Researcher: The target is the immunity protein Imm1 from Methylobacterium aquaticum, and the binder is an antibody Fv, a VH paired with a VL. Residues are numbered sequentially along each chain.

Target sequence: MPAPDADTARAALRSLDGAQISQLVADDEQGHVLLIGGGNEGRFVVNYLVNDDEHGFHVVNPDGTPEDVAVVTGGQLGSFRGDMVVGERLAVDALVHFIATGQRCGTLTWEQEF

Starting design, the first reference: VH: QVQLQQSGAELVRPGTSVKISCKASGYRLRFNALGWVKQRPGHGLEWIGDINAFLRSINYNEKFKGKATLTADTSSSTAYMQLSSLTSEDSAVYFCATQLDGEYYWGQGTTLTVSS VL: DIQMTQSSSSFSVSLGDRTTITCKASEDVKKRLAWFQQKPGNAPRLLISGASNLATGVPSRFSGSGSGKDYTLSITSLQTEDVATYYCQQMATYQKTFGGGTKLEIK

Co-folded model of the target and the binder:
């Protein structure tokens, strides 16, 4: 399949309302998973999982607030480090790159969580 | 097709514990919160708590802290609720439920009877 | 803890009529509110999410409205299969509180 353009990825992420629809899951055939939660007020948490979820990474926003931020993901209100909460642009970059390659977007900063 | 299949009815003695299961299919349990609800005969619905296995996050209704313990086994796609120190007030139907893509799915219910 | 109050525990309504069921929250729940239908012996069924979004497969005679603390479920052209108990639930906080329920009966 051809990779989606940024407009298509942006539309998919804008369907997340951080309430009734609070999570997008993308998979590839190699067992890689990109998980994007949130959507309310343009706030997202982006996770990348490999090897049957044995290793997990999340996007870090160096401009994030020092305070924890509440974000609804997977139907549950959660508390996240402020630097784990990203805006739409970074979430779109992660999604477009993942659909094209199955990999983490190299222009983003990732932190291994487990 | 999203489905939540609960374990069967339980008849137990006061003071014991019981563990009710909820097997999820048609979606990934580890990425969506799964909640539990109590309904006593002639009473309304009472939210017990929910668990999000990916976030390792469990939220409880204060009334059920110490009574209910929520766990999940994502490898078997099964959530569990253990109820401890059972009394006749715990006799009820218990439901599991999950919200996915703007929809809400419920298990069929598990009837718990605590004999006096 | 947000308390959810449904104004009536039961209604009697004639077939074909319009009825409304109300739900009042003790605090602003920001439209994070769902309506469920439950018939005896069955699990609840989602009717409305996000205060006004009709769930898949639910007849269009059902609708939801409201904001802030005050929410309404409307049923137009009441039918026999609508005999049930109706619950609201707020999901704006970690404590996802239900209303006490409203039983709908046919005259």
């Amino acid at each position: 399949m051809p990779a989606p353009d940024a407009d298509t990825a942006r539309a998919a992420l804008r369907s997340l309302d951080g309430a009734q629809i609070s999570q997008l899951v993308a998979d590839d055939e190699q067992g890689h998973v990109l998980l994007i939660g949130g959507g309310n007020e343009g706030r997202f948490v982006v996770n990348y999982l490999v090897n049957d979820d044995e290793h997990g990474f999340h996007v870090v926003n160096p401009d994030g607030t020092p305070e924890d931020v509440a974000v609804v993901t997977g139907g549950q209100l959660g508390s996240f480090r402020g630097d784990m909460v990203v805006g739409e642009r970074l979430a779109v970059d992660a999604l477009v790159h993942f659909i094209a390659t199955g990999q983490r977007c190299g222009t983003l900063t990732w932190e291994q969580e487990f | 097709q999203v489905q939540l299949q609960q374990s069967g009815a339980e008849l137990v003695r006061p003071g014991t514990s019981v563990k009710i299961s909820c097997k999820a299919s048609g979606y990934r349990l580890r990425f969506n919160a799964l909640g539990w609800v109590k309904q006593r005969p002639g009473h309304g619905l009472e939210w017990i708590g929910d668990i999000n296995a990916f976030l390792r996050s469990i939220n409880y209704n204060e009334k059920f802290k110490g009574k209910a313990t929520l766990t999940a086994d994502t490898s078997s796609s099964t959530a569990y609720m253990q109820l401890s120190s059972l009394t006749s007030e715990d006799s009820a139907v218990y439901f599991c439920a999950t919200q996915l893509d703007g929809e809400y799915y419920w298990g069929q219910g598990t009837t718990l009877t605590v004999s006096s | 803890d947000i308390q959810m109050t449904q104004s009536s525990s039961s209604f009697s309504v004639s077939l074909g009529d319009r009825t409304t069921i109300t739900c009042k929250a003790s605090e602003d729940v920001k439209k994070r509110l769902a309506w469920f239908q439950q018939k005896p012996g069955n699990a609840p069924r989602l009717l409305i999410s996000g205060a006004s979004n009709l769930a898949t497969g639910v007849p269009s005679r059902f609708s939801g409205s409201g904001s802030g603390k005050d929410y309404t479920l409307s049923i137009t052209s009441l039918q026999t299969e609508d005999v049930a108990t109706y619950y609201c639930q707020q999901m704006a906080t970690y404590q996802k509180t239900f209303g006490g329920g409203t039983k709908l009966e046919i005259k």

Every structure and outcome discussed here is computed by a structure prediction model, and none has been tested at the bench. What does the VH change Asn32Asp do?

Modeller: Asn32 sits in CDR-H1, where it makes only slight contact with target Gln23 and Gly74. The mutant is predicted to be strongly deleterious, and the reference stays as it is. The model no longer settles on a reliable binding arrangement, so no contacts can be read for Asp32. A likely reason is charge: Asp adds a negative charge to a loop whose Arg28 and Arg30 pair with target Asp27 and Asp53.

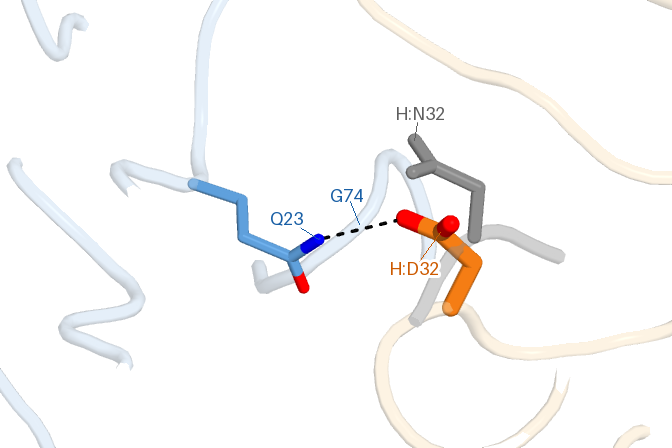
Close-up of VH Asn32Asp with target Gln23 and Gly74; the old side chain is gray, the new one orange and the target's residues blue. Each close-up shows one of several predicted models, with close polar atoms joined by dashes; only those that persist from model to model count as bonds in the text.

Researcher: Next, VH Asn59Tyr. What does Asn59 do in the reference, and does an aromatic ring change the outcome?

Modeller: Asn59, in CDR-H2, lightly touches target Gln76 and Leu77. Replacing it with Tyr is predicted to be neutral, so the change is not carried forward. Tyr59 does pack against target Gln76, more firmly than Asn59 does. The extra aromatic surface apparently brings no net gain, and the contacts don't show what offsets it.

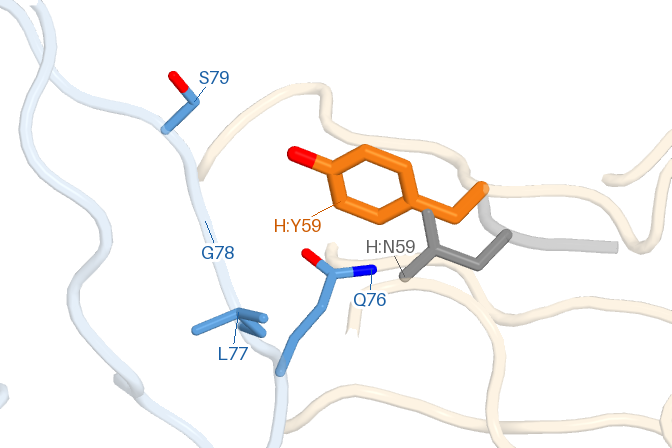
Close-up of VH Asn59Tyr with target Gln76, Leu77, Gly78 and Ser79.

Researcher: On the VL side, what about Tyr94Trp, one aromatic residue for another?

Modeller: Tyr94 belongs to CDR-L3 and packs against target Leu77. Despite the resemblance between the two side chains, this mutant is predicted to be strongly deleterious, and the reference is unchanged. No dependable placement on the target emerges, so Trp94 has no contacts to describe. Trp is larger than Tyr, and the space beside Leu77 may not accommodate it.

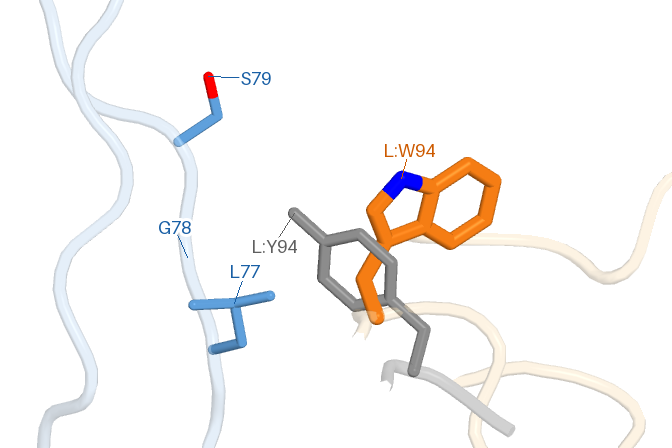
Close-up of VL Tyr94Trp with target Leu77, Gly78 and Ser79.

Researcher: Now VH Asp50Ser. What is lost if the acid becomes a small hydroxyl residue?

Modeller: Asp50, in CDR-H2, hydrogen-bonds to target Gln76. Its replacement by Ser is predicted to be strongly deleterious; the reference stands. The model finds no convincing way to dock this mutant. Ser is shorter and uncharged, so it probably can't stand in for Asp opposite the polar Gln76.

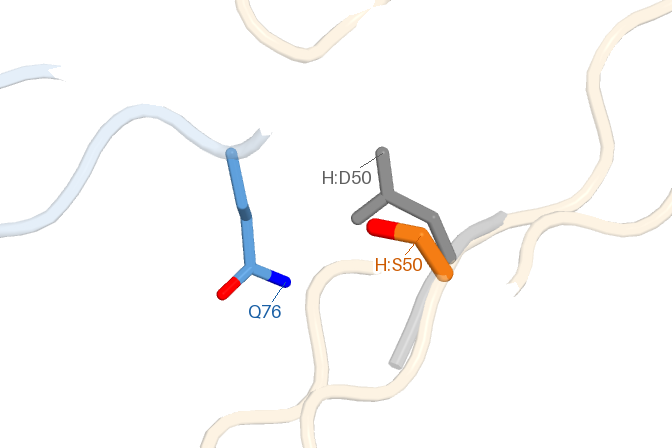
Close-up of VH Asp50Ser, with the mutant laid onto the earlier design's pose, and target Gln76.

Researcher: Further along CDR-H2, how does VH Arg56Phe fare?

Modeller: Arg56 has only a glancing contact with target Phe114. A Phe here could in principle stack on that ring, yet the mutant is predicted to be strongly deleterious and is set aside. The predicted complex loses its definition, leaving no interface to inspect. The loss of a positive charge may be to blame, but so slight a starting contact doesn't explain so large an effect.

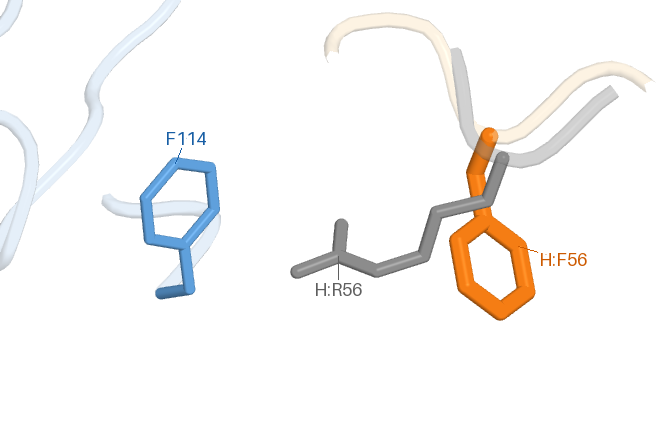
Close-up of VH Arg56Phe, with the mutant laid onto the earlier design's pose, and target Phe114.

Researcher: What follows from VL Ser49Ala, which removes a single hydroxyl?

Modeller: Ser49 is a framework residue next to CDR-L2, and it just brushes target Gln20. The change is predicted to be beneficial, so the design with VL Ala49 becomes the reference. Ala49 now packs against Gln20, and elsewhere the side chain of VH Asn59 gains a hydrogen bond to the backbone of target Leu77. Losing the hydroxyl probably lets a small nonpolar group sit more comfortably against Gln20.

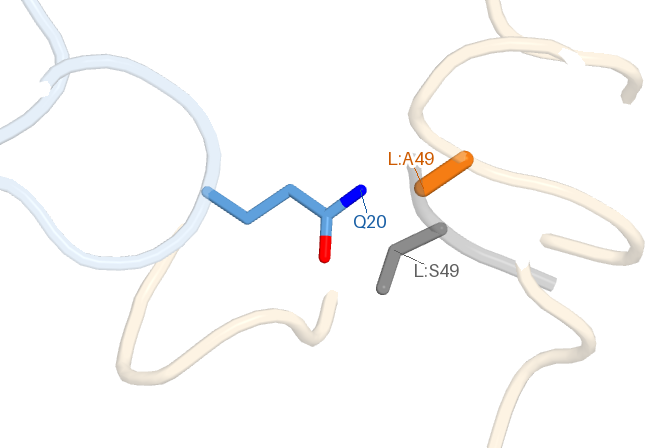
Close-up of VL Ser49Ala with target Gln20.

Researcher: With that reference, what does VH Arg56Lys do?

Modeller: Arg56 now packs against target Phe114. Swapping it for Lys is predicted to be neutral, and the reference is kept. Lys56 holds no lasting contact with the target, so the packing on Phe114 seems dispensable. Since Lys keeps the positive charge that Phe lacks, charge may matter more here than that contact does.

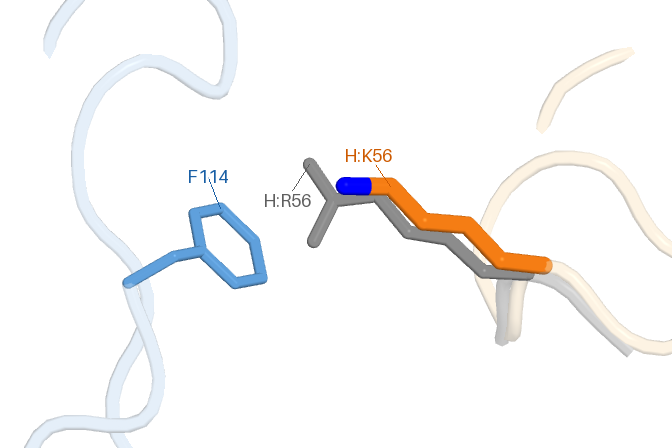
Close-up of VH Arg56Lys with target Phe114.

Researcher: And VL Tyr94Ser, which takes the ring away altogether?

Modeller: In the reference, Tyr94 packs against target Leu77. The mutant is predicted to be neutral and isn't adopted. Ser94 hardly reaches Leu77. VL Arg32 picks up packing on target Ala19, while VH Ala33 loses its packing on Gln76 and VH Asn59 its hydrogen bond to the Leu77 backbone. Taken with the Trp result, this suggests that the position tolerates a smaller side chain better than a larger one.

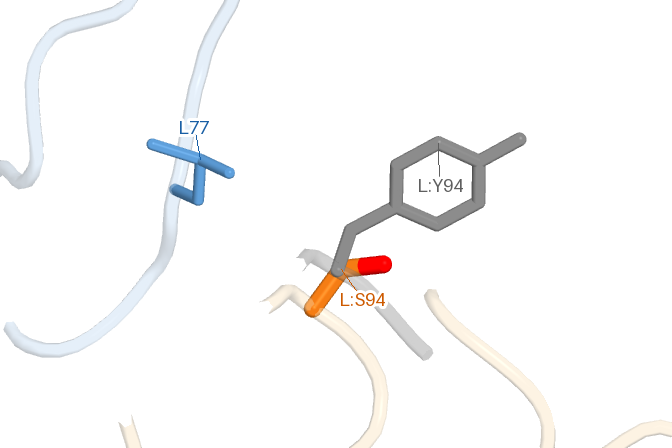
Close-up of VL Tyr94Ser with target Leu77.

Researcher: Next door, what is the effect of VL Thr93Val?

Modeller: Thr93, in CDR-L3, makes marginal contact with target Leu77. The change is predicted to be strongly deleterious, and the reference remains. No trustworthy pose comes out for Val93. Thr and Val are close in size, so the missing hydroxyl is the obvious suspect, but the contacts give no direct account of the drop.

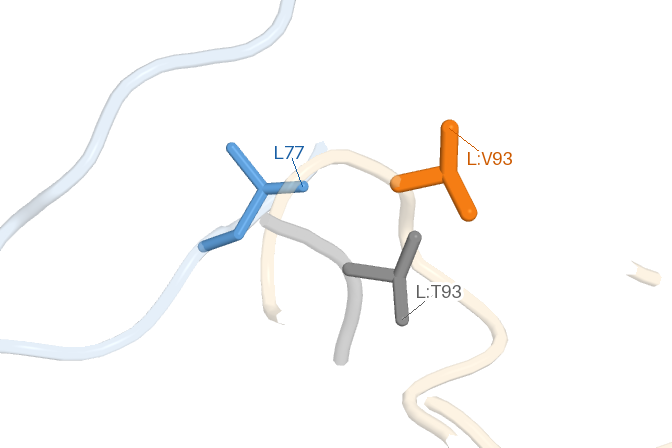
Close-up of VL Thr93Val with target Leu77.

Researcher: What about a double mutant in CDR-H2, VH Arg56His/Ser57Leu?

Modeller: Arg56 packs against target Phe114, while Ser57 hydrogen-bonds to target Gln76 through both its backbone and its side chain. Together the changes are predicted to be deleterious, though less severely than the worst mutants so far, and they are not carried forward. His56 has no stable contact. Leu57 keeps the backbone hydrogen bond and packs on Gln76, but the side-chain hydrogen bond is gone, and VH Asn52 also stops packing on Gln76. Trading a polar group for a greasy one opposite Gln76 is a plausible cause, though the pair can't be separated.

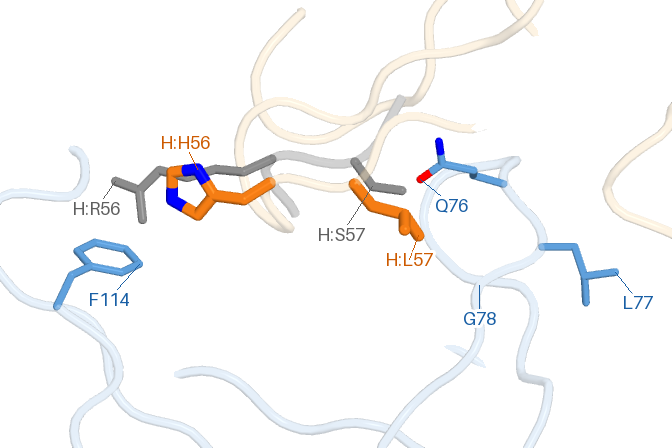
Close-up of VH Arg56His/Ser57Leu with target Gln76, Leu77, Gly78 and Phe114.

Researcher: And another pair in the same loop, VH Ile51Pro/Asn52Phe?

Modeller: Ile51 has little contact with target Gln76. Asn52 does more: its side chain hydrogen-bonds to the backbone of target Thr73 and packs on Gln76. The double mutant is predicted to be strongly deleterious, so the reference holds. The model can't place it with any assurance. Pro restricts the backbone and may distort the loop, but Phe52 could equally be at fault, and nothing here tells them apart.

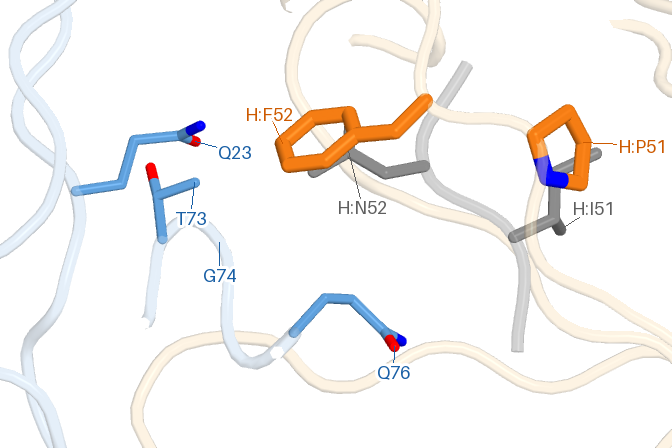
Close-up of VH Ile51Pro/Asn52Phe with target Gln23, Thr73, Gly74 and Gln76.

Researcher: Does VL Asn53Gln, a slightly longer amide, make a difference?

Modeller: Asn53 lies in CDR-L2, at the margin of target Gln20. The mutant is predicted to be neutral and the reference doesn't change. Gln53 has the same faint contact with Gln20. With the amide retained and so little contact at stake, a flat result is unsurprising.

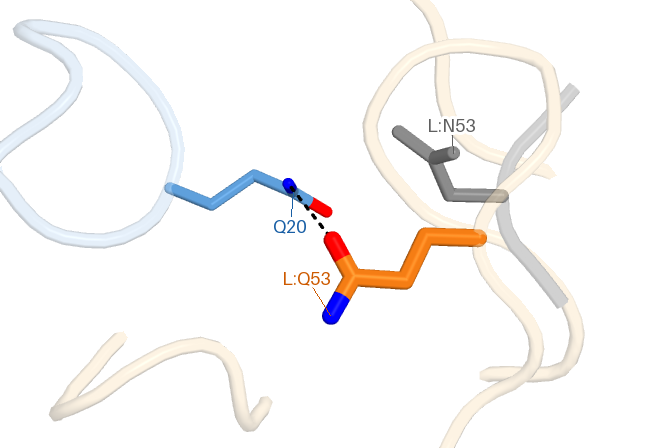
Close-up of VL Asn53Gln with target Gln20.

Researcher: Back to Asp50 in VH: what if it becomes Glu, keeping the charge?

Modeller: In the current reference, Asp50 packs on target Gln76 and hydrogen-bonds to it through both backbone and side chain. Even so conservative a change is predicted to be strongly deleterious, and it is dropped. Glu50 ends up without a credible pose. Glu has the same charge but is longer, so charge alone seems insufficient, and the size of Asp probably matters too.

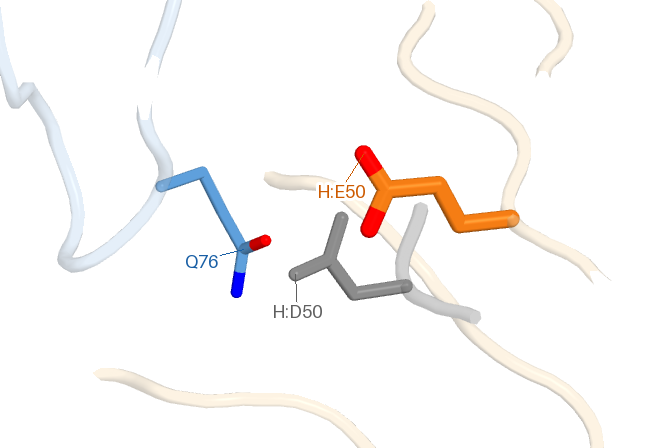
Close-up of VH Asp50Glu with target Gln76.

Researcher: What of a pair spanning both chains, VH Ala33Thr/VL Thr93Arg?

Modeller: VH Ala33, in CDR-H1, shares a backbone-to-backbone hydrogen bond with target Gly74 and packs on Gln76. VL Thr93 skims Leu77. The combination is predicted to be strongly deleterious, leaving the reference in place. The binding mode is lost, so neither new residue has contacts to report. Both side chains are bulkier than those they replace, and crowding is possible, but the result can't be assigned to either one.

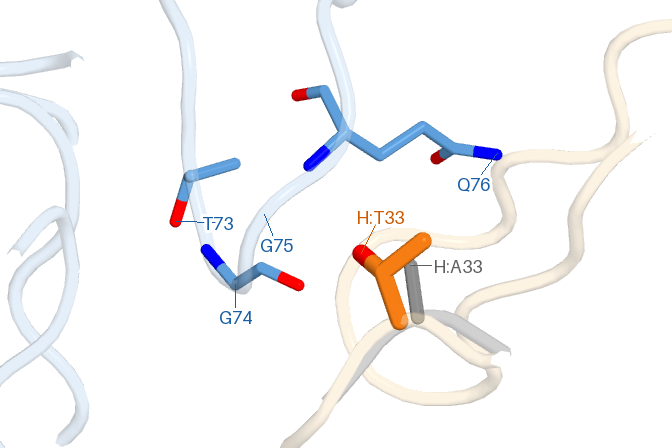
Close-up of VH Ala33Thr, with the mutant laid onto the earlier design's pose, and target Thr73, Gly74, Gly75 and Gln76.

Researcher: Returning to VH Asn32, what does Phe do there?

Modeller: Asn32 still does little more than graze target Gln23 and Gly74. Asn32Phe is predicted to be beneficial and becomes part of the reference. Phe32 packs on Gln23, Val25 and Gly74. The likely gain is nonpolar surface, which suits Val25 in a way that a small polar residue can't.

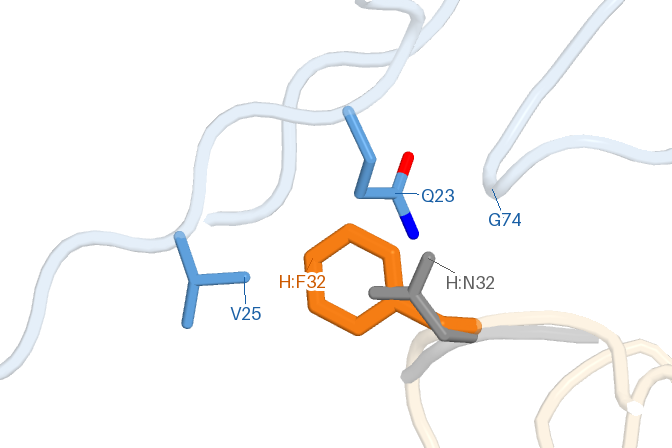
Close-up of VH Asn32Phe with target Gln23, Val25 and Gly74.

Researcher: On top of that, how does VH Asn52Leu behave?

Modeller: Asn52 packs on target Gln76, and its side chain hydrogen-bonds to the backbone of Thr73. Exchanging it for Leu is predicted to be beneficial, so Leu52 joins the reference. It gives up the hydrogen bond but packs on both Thr73 and Gln76. Elsewhere, VH Phe54 gains packing on Gln23, and Arg56 gains packing on Phe114 and a side-chain hydrogen bond to the Asp53 backbone. Lost are the packing of VH Arg30 on Asp53, VH Phe31 on Leu49 and VL Tyr94 on Leu77. Greater nonpolar contact from Leu probably outweighs the lost hydrogen bond.

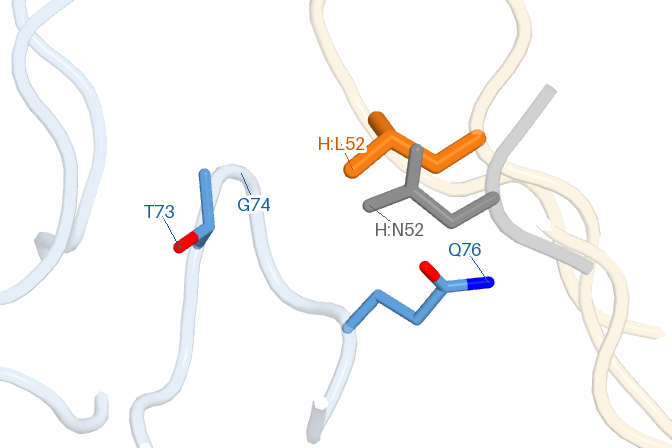
Close-up of VH Asn52Leu with target Thr73, Gly74 and Gln76.

Researcher: And the pair VH Arg30Lys/Leu55Tyr?

Modeller: Arg30, in CDR-H1, forms a salt bridge with target Asp53, and Leu55, in CDR-H2, packs on Phe80. The double mutant is predicted to be beneficial and replaces the reference. Lys30 preserves the salt bridge. Tyr55 still packs on Phe80 and adds a hydrogen bond to Asn47. Around them, VH Phe31 packs on Leu49, Phe32 on Val25 and Phe54 on Phe114, while Phe54 leaves Gln23 and Arg56 loses its contacts with Asp53 and Phe114. Tyr offers both a ring and a polar group, which may suit this mixed patch, but the gain belongs to the pair.

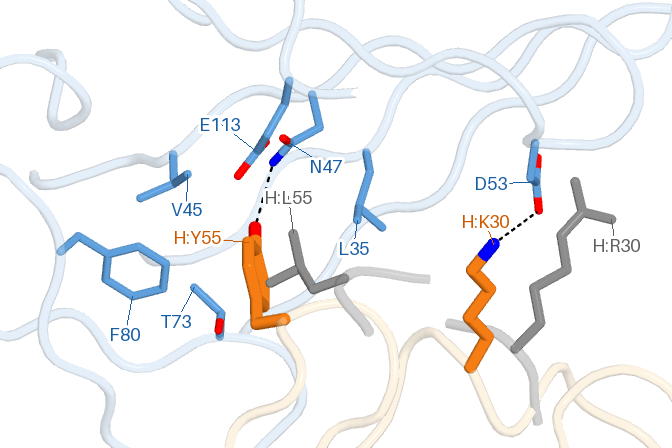
Close-up of VH Arg30Lys/Leu55Tyr with target Leu35, Val45, Asn47, Asp53, Thr73, Phe80 and Glu113.

Researcher: Which design is best overall?

Modeller: It is this last reference, carrying VL Ser49Ala and VH Arg30Lys/Asn32Phe/Asn52Leu/Leu55Tyr. Taken together, these changes are predicted to be strongly beneficial relative to the starting design, and the model is confident in the interface.

Final design: VH: QVQLQQSGAELVRPGTSVKISCKASGYRLKFFALGWVKQRPGHGLEWIGDILAFYRSINYNEKFKGKATLTADTSSSTAYMQLSSLTSEDSAVYFCATQLDGEYYWGQGTTLTVSS VL: DIQMTQSSSSFSVSLGDRTTITCKASEDVKKRLAWFQQKPGNAPRLLIAGASNLATGVPSRFSGSGSGKDYTLSITSLQTEDVATYYCQQMATYQKTFGGGTKLEIK

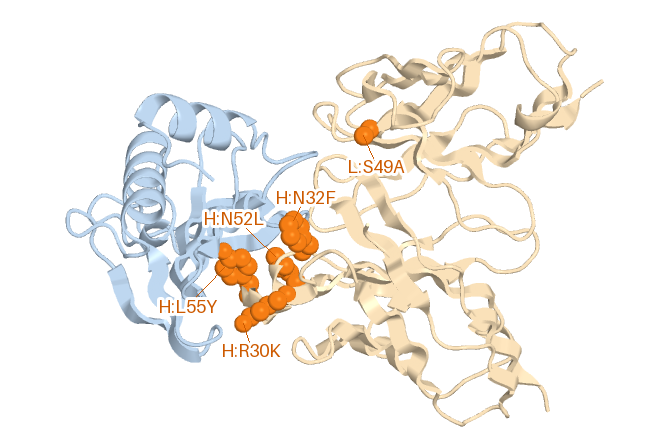
The whole final complex, with the target pale blue, the binder pale orange and the side chains that differ from the start shown as orange spheres.

Researcher: So what does this target want from a binder?

Modeller: The predictions favor a VH-led interface with three kinds of chemistry. The first is positive charge in CDR-H1: Arg28 pairs with target Asp27, and residue 30 pairs with Asp53 as either Arg or Lys. A negative charge at VH 32 is best avoided.

The second is nonpolar and aromatic surface. VH Phe31 and Phe54 cover a patch that includes target Leu35 and Leu49, Phe32 extends it to Val25, and Leu52 packs on Gln76. Tyr55 fits beside Phe80 and Asn47, although its benefit is known only alongside Lys30.

The third is precise polar contact with target Gln76. The predictions favor Asp at VH 50, since both Ser and Glu fail there, and Ser at VH 57, with the doubt that Leu57 is seen only together with His56. At VH 56, a positive charge looks safer than Phe.

VL plays a supporting part. A small Ala49 suits target Gln20, while Lys96 hydrogen-bonds through its side chain to the Gly75 backbone. Position 94 accepts Tyr or Ser but not the larger Trp. Thr93 is best left alone: Val fails there, and Arg fails in a pair. The same caution covers VH Ala33, whose change to Thr is seen only in that pair, and Pro at VH 51, seen only with Phe52.